# Mutations in an antibody Fv directed at HPr

The target was the phosphocarrier protein HPr from Planctomycetota, or possibly one domain of it. The site was a largely helical surface with adjoining loops, mixing acidic, polar and hydrophobic side chains. All structures and outcomes described here were computed, and none was measured.

Target sequence: MDKSATRRVVVSRPTGLHARPCVAVATMARRFRSKIKVRCHRQTVDASDVLQLLTLGAGQGTELVLLADGPDAEEALDALEQLFANDFVLPETFGKSAGGE

Starting Fv: VH: EVQLVQSGAEVKKPGESLKISCQAFGYDSNNQRTEWIRQMPGQGLEWIGLIYLVTSKTNYNENFKGQATLSADKSSSTAYLQWSSLKASDTAMYFCARGIFTPFSIYNLNYWGQGTMVTVSS VL: DVVMTQTPLSLPVTPGEPASISCTSGQSLLESNGTTRRHWYLQKPGQSPKLLIYKVSNRFSGVPDRFSGSGSGTDFTLKISRVEAEDVGVYFCSQVVDRQFTFGQGTKLEIK

Residues were numbered sequentially along each chain, not by an antibody scheme. Each mutant was made from, and compared with, the best design so far, called the parent.

## Heavy-chain Y107D and light-chain R99I

Heavy-chain Y107 in CDR-H3 lay against target D78, and light-chain R99 in CDR-L3 formed a salt bridge with target E81. The mutant ranked lower than the parent. The aspartate placed a negative charge near D78, while the isoleucine only grazed target R7 and E81. Repulsion and the lost salt bridge were both plausible causes.

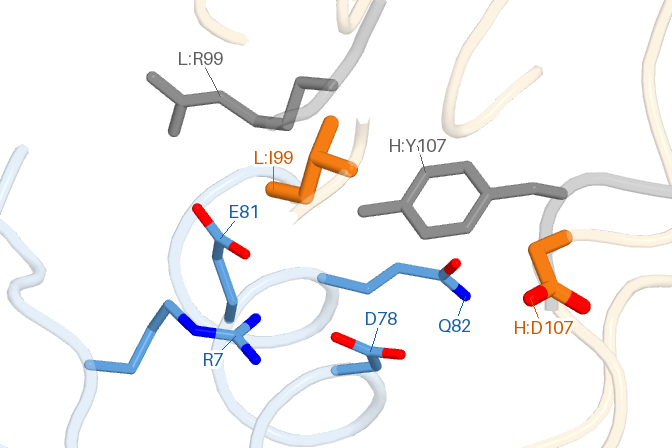
Light-chain R99I and heavy-chain Y107D near target R7, D78 and E81, with old side chains gray, new ones orange and target residues blue. Here and below, any dashes link polar atoms that lie close in one sampled model; the text follows the consensus of the predictions, so the two can differ.

## Heavy-chain Y52L/P103V/Y107Q

Heavy-chain Y52 in CDR-H2 rested on target A85 and N86; in CDR-H3, P103 met target M28, F32 and F94, and Y107 met target D78. Predicted binding was greatly reduced. The complex could not be modelled reliably, so no contacts were available to explain the loss.

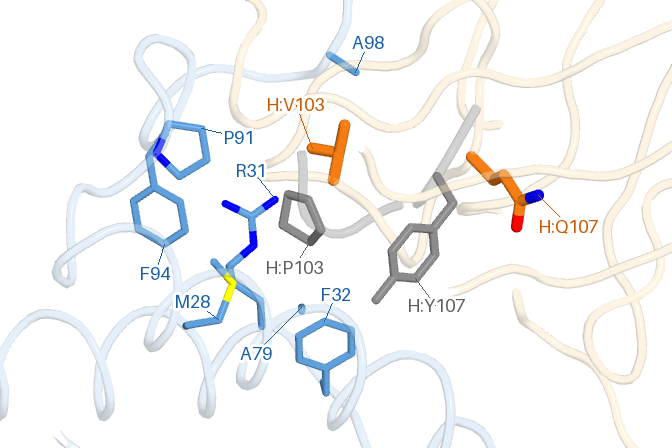
Heavy-chain P103V/Y107Q with target M28, F32, A79 and F94.

## Heavy-chain N30K/R33Y

In CDR-H1, heavy-chain N30 touched target V89 and made a backbone hydrogen bond to N86, while heavy-chain R33 hydrogen-bonded to target Q82. This mutant was inferior by the score. Its placement on the target was uncertain, leaving disruption of those polar contacts as only a possible reason.

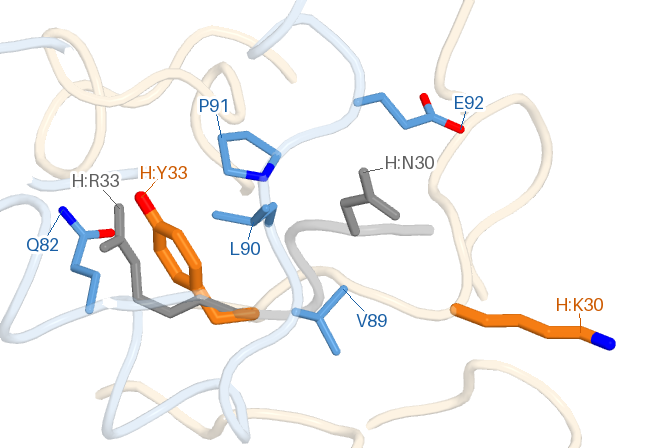
Heavy-chain N30K/R33Y laid onto the parent's pose, near target Q82, V89 and E92.

## Heavy-chain F104R

Heavy-chain F104 in CDR-H3 lay against target F32. Predicted binding improved, and the mutant became the parent. Arginine kept the F32 contact and added salt bridges to target D72 and E75. It probably suited this boundary between hydrophobic and acidic surface because its long aliphatic stem ends in a positive charge.

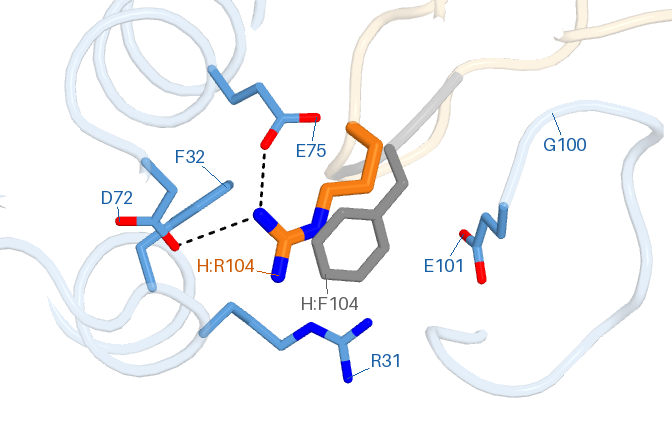
Heavy-chain F104R with target F32, D72 and E75.

## Heavy-chain R33G/P103N

Heavy-chain R33 hydrogen-bonded to target Q82, and heavy-chain P103 now contacted target P91 and F94. The pair of mutations ranked lower. In a shifted pose, glycine made no stable contact, asparagine moved to target F32, and heavy-chain R104 lost its bridge to target D72. The missing polar interactions may have mattered, but neither mutation was tested alone.

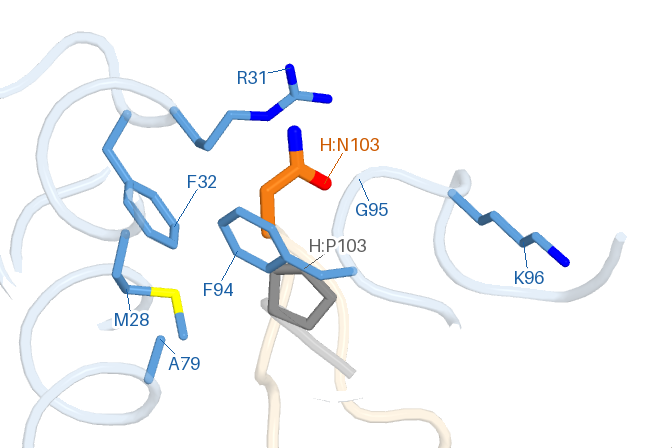
Heavy-chain P103N with target M28, F32 and F94.

## Heavy-chain R104L

Leucine replaced heavy-chain R104, which touched target F32 and paired with D72 and E75. Predicted binding was reduced. The pose moved, and leucine, unable to form salt bridges, only brushed F32. Since arginine had also outranked phenylalanine, charge appeared more useful here than hydrophobicity alone.

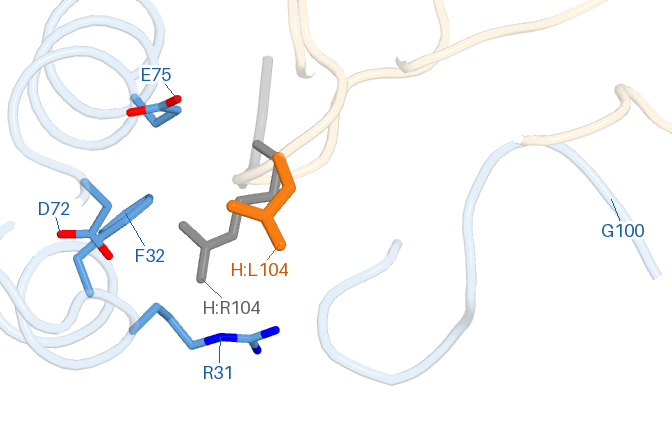
Heavy-chain R104L beside target F32, D72 and E75.

## Heavy-chain Y27A/T55L/P103T

Heavy-chain Y27 in CDR-H1 touched target E92. Heavy-chain T55 in CDR-H2 contacted target S12, A85 and D87 and bonded to the A85 backbone, while heavy-chain P103 met target P91 and F94. Predicted binding was essentially unchanged, and the parent was kept. Alanine scarcely reached E92 and leucine lost the hydrogen bond, but the new threonine contacted target R31, F32 and F94. Heavy-chain D28 also gained a bond to the target E92 backbone, so gains may have offset losses.

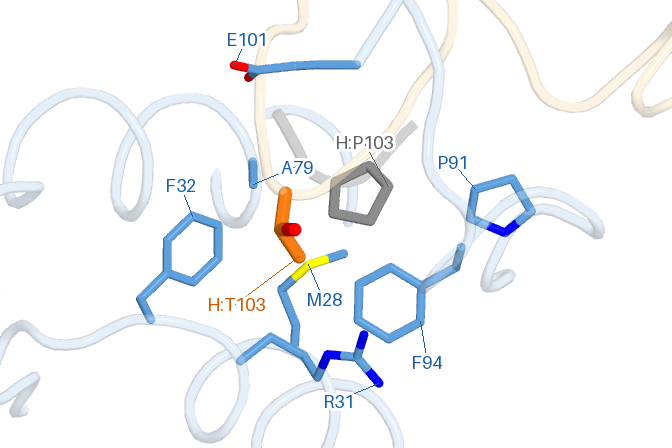
Heavy-chain P103T with target R31, F32 and F94.

## Heavy-chain F101W and light-chain E31Y/N33S

Heavy-chain F101 in CDR-H3 sat among target M28, Q82, L83 and P91. In CDR-L1, light-chain E31 had no stable contact and N33 grazed target K3. The mutant was superior by the score, and all three mutations were carried forward. Tryptophan retained the packing and added a hydrogen bond to the target V89 backbone; light-chain Y31 reached target M1, and light-chain S33 reached target E75. The indole, which has a hydrogen-bond donor that phenylalanine lacks, plausibly helped, although its contribution was not isolated.

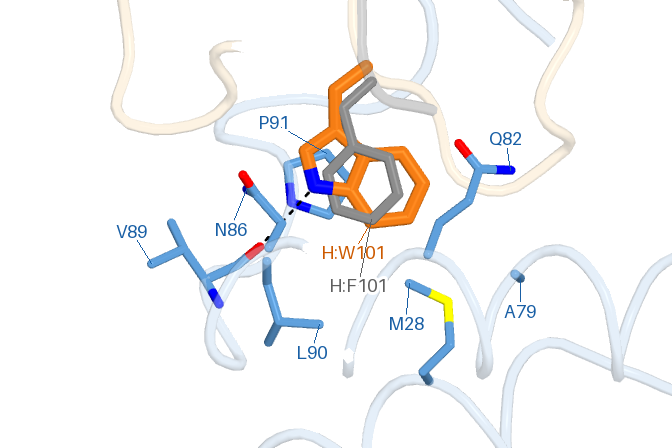
Heavy-chain F101W among target M28, Q82, V89 and P91.

## Heavy-chain Y52F/P103R/N110Y

Heavy-chain Y52 hydrogen-bonded to target Q82 and lay against Q82, A85 and N86. In CDR-H3, P103 contacted target M28, P91 and F94, and N110 skimmed target A98. The mutant ranked about level with the parent and was not adopted. The pose shifted, with phenylalanine keeping the packing without the hydrogen bond, arginine meeting target F32 and F94, and the new tyrosine finding no lasting partner. This suggested that the ring at heavy-chain 52 mattered more than its hydroxyl.

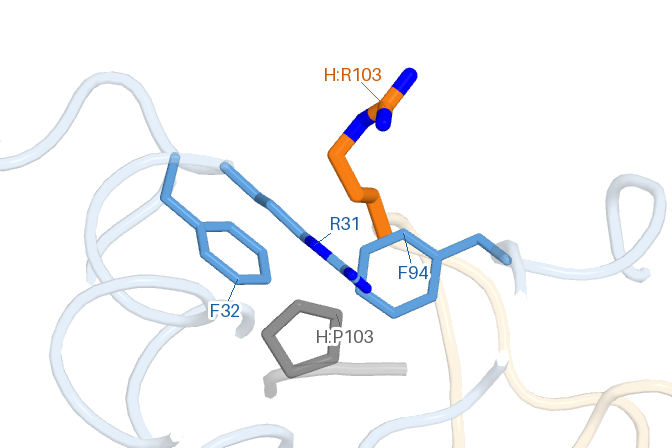
Heavy-chain P103R near target R31, F32 and F94, with the parent laid onto the new pose.

## Heavy-chain N30D/Y52P

Heavy-chain N30 touched target V89, and heavy-chain Y52 engaged target Q82, A85 and N86. The mutant ranked far lower and gave no dependable binding geometry. Proline removed the aromatic ring and may have distorted CDR-H2, while aspartate added negative charge near an acidic surface; either could have contributed.

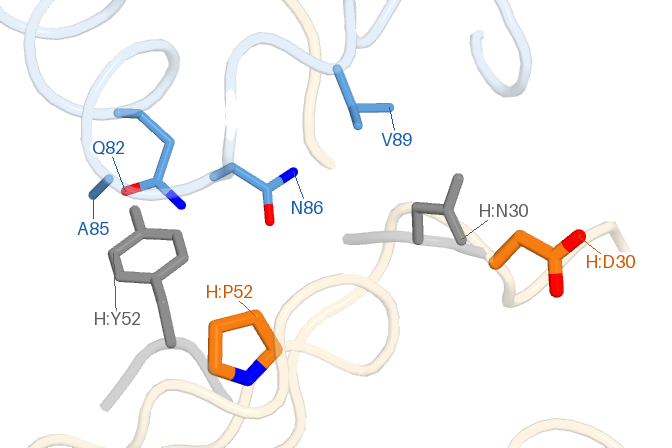
Heavy-chain N30D/Y52P with target Q82, A85, N86 and V89.

## Heavy-chain Y52I/T102Y/Y107T

Heavy-chain Y52 and Y107 both contacted target Q82, the former also covering A85 and N86, while heavy-chain T102 in CDR-H3 just reached target P91. Predicted binding was sharply reduced. In an altered pose, the new tyrosine lay against target M28, R31, F32 and F94, but isoleucine kept only A85 and the new threonine had no stable contact. The added packing apparently could not make up for losing the original tyrosines.

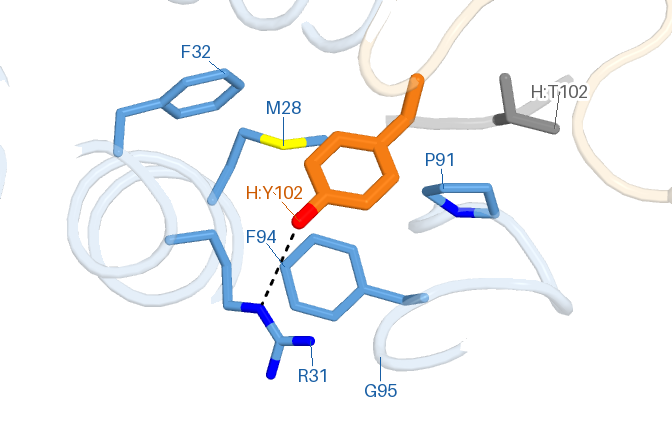
Heavy-chain T102Y with target M28, R31, F32 and F94.

## Heavy-chain P103I/N108F

Heavy-chain P103 contacted target M28, P91 and F94, whereas heavy-chain N108, also in CDR-H3, hardly touched target A98. The mutant ranked higher and became the parent. Isoleucine settled against target R31 and F32, and phenylalanine against F94. Spreading hydrophobic contact over both of these target phenylalanines was a likely benefit, though the share of each mutation was unknown.

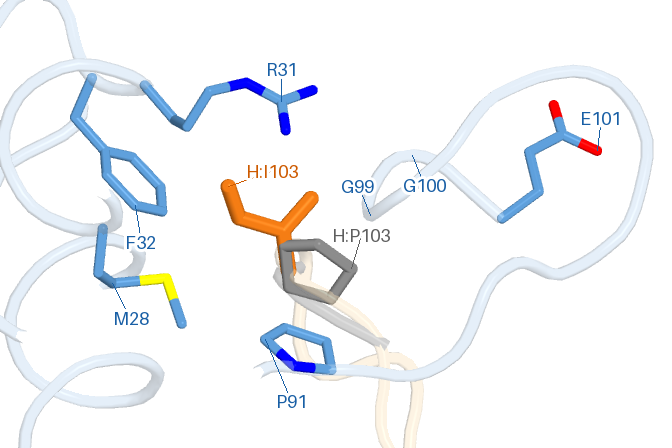
Heavy-chain P103I with target M28, R31, F32 and P91.

## Heavy-chain V54T/I103P and light-chain D98H

Heavy-chain V54 in CDR-H2 touched target D87, heavy-chain I103 touched target R31 and F32, and light-chain D98 in CDR-L3 sat near the like charge of target E74. The combination was inferior by the score. Threonine hydrogen-bonded to target N86 and histidine to target D78, while proline kept only R31. Lost packing against F32 and D87 may have outweighed the new hydrogen bonds.

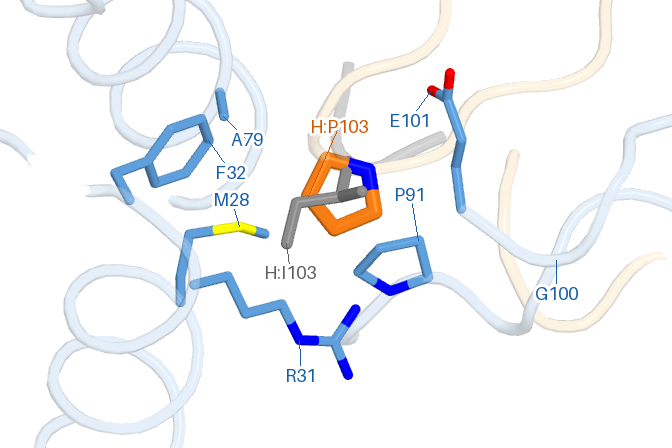
Heavy-chain I103P beside target M28, R31 and F32.

## Heavy-chain N31Y and light-chain T35N

Heavy-chain N31 in CDR-H1 lightly touched target N86, and light-chain T35 in CDR-L1 had no consistent partner. Predicted binding was about unchanged, so the parent stayed. Tyrosine gained a hydrogen bond to target Q82, and asparagine remained out of contact. Q82 already had binder partners, so another perhaps added little.

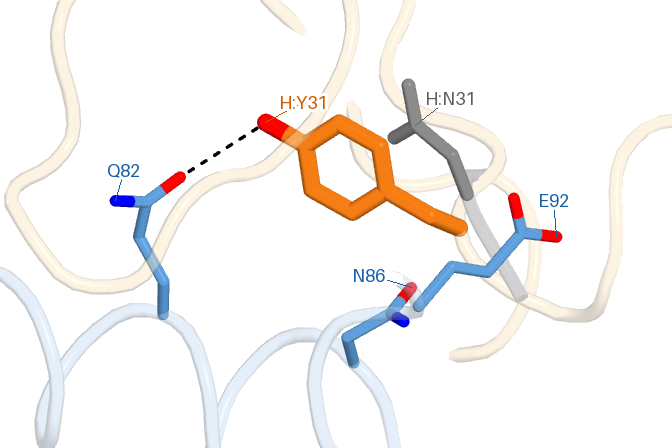
Heavy-chain N31Y with target Q82, N86 and E92.

## Heavy-chain I103P/R104G and light-chain R99G

Heavy-chain I103 rested on target R31 and F32, while heavy-chain R104 by now only skimmed target R31, F32, E75 and G99. Light-chain R99 lay against target R7, a like charge, and formed a salt bridge with E81. The mutant was far inferior by the score. The pose moved, proline met target M28 and F94, and the glycines made little or no contact. The lost salt bridge and greater loop flexibility were possible causes that could not be separated.

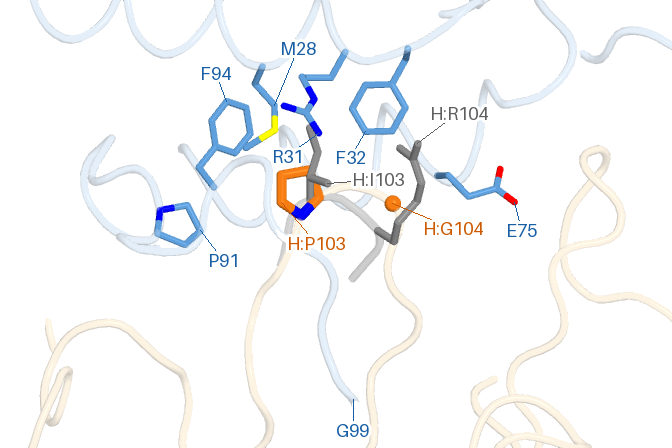
Heavy-chain I103P/R104G with target M28, R31, F32, E75 and F94.

## Light-chain F60A

Light-chain F60 in CDR-L2 made only glancing contact with target F94. Predicted binding was greatly reduced. Alanine had no stable target contact; heavy-chain W101 lost contact with target A79, and heavy-chain S105 lost its hydrogen bond to target Q82. The slight direct contact did not explain so large an effect, and the ring may instead have supported CDR-H3.

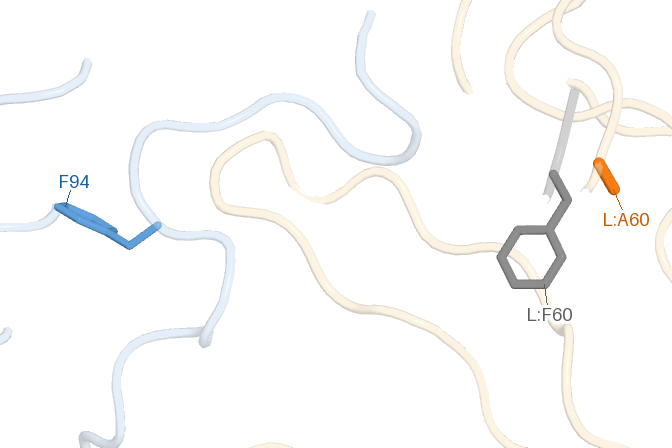
Light-chain F60A with target F94.

## Heavy-chain V54T/T102G

Heavy-chain V54 lay against target D87, and heavy-chain T102 brushed target P91, F94 and G99. This mutant ranked far lower. The new threonine again bonded to target N86, glycine grazed target P91 and T93, and heavy-chain W101 lost its packing against target M28 and A79. Glycine may have loosened CDR-H3, but V54T had also appeared in an earlier lower-ranked mutant and could have shared responsibility.

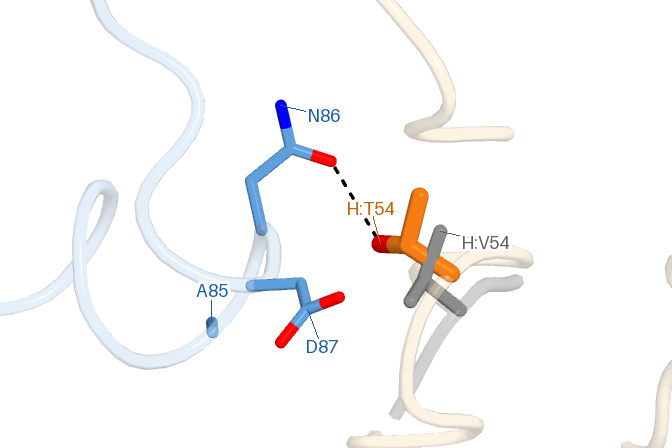
Heavy-chain V54T with target A85, N86 and D87.

## The final design and what the predictions favored

The best design carried heavy-chain F101W/P103I/F104R/N108F and light-chain E31Y/N33S. It ranked far higher than the starting Fv, and its interface was predicted with confidence.

Final Fv: VH: EVQLVQSGAEVKKPGESLKISCQAFGYDSNNQRTEWIRQMPGQGLEWIGLIYLVTSKTNYNENFKGQATLSADKSSSTAYLQWSSLKASDTAMYFCARGIWTIRSIYFLNYWGQGTMVTVSS VL: DVVMTQTPLSLPVTPGEPASISCTSGQSLLYSSGTTRRHWYLQKPGQSPKLLIYKVSNRFSGVPDRFSGSGSGTDFTLKISRVEAEDVGVYFCSQVVDRQFTFGQGTKLEIK

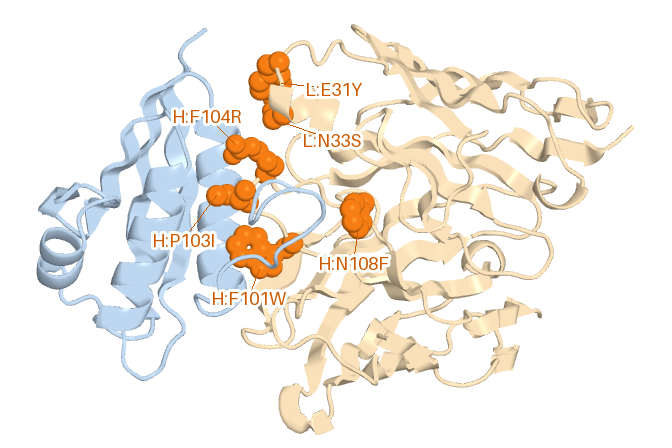
The final complex, with the target pale blue, the binder pale orange and side chains that differ from the start as orange spheres.

The predictions favored large hydrophobic side chains in CDR-H3: heavy-chain W101 among target M28, A79, Q82, L83 and P91, heavy-chain I103 against target R31 and F32, and heavy-chain F108 against target F94. Beside this patch, heavy-chain R33, Y52, S105 and Y107 supplied hydrogen bonds to target Q82. An aromatic ring appeared important at heavy-chain 52, since every mutant lacking one ranked far lower, although each carried other mutations.

Positive charge was favored toward the acidic surface, where light-chain R37, K55 and R99 paired with target D78, E101 and E81, respectively. Arginine outranked phenylalanine and leucine at heavy-chain 104, even though its salt bridges did not persist in the final model.

The clearest change to avoid was trimming light-chain F60 to alanine. Combined mutations also argued against glycine in the contact loops, added negative charge near acidic target residues, and replacing heavy-chain R33, V54 or Y107 or light-chain R99. Overall, the predictions favored extending hydrophobic and charge-matched contacts while preserving the aromatic residues around target Q82.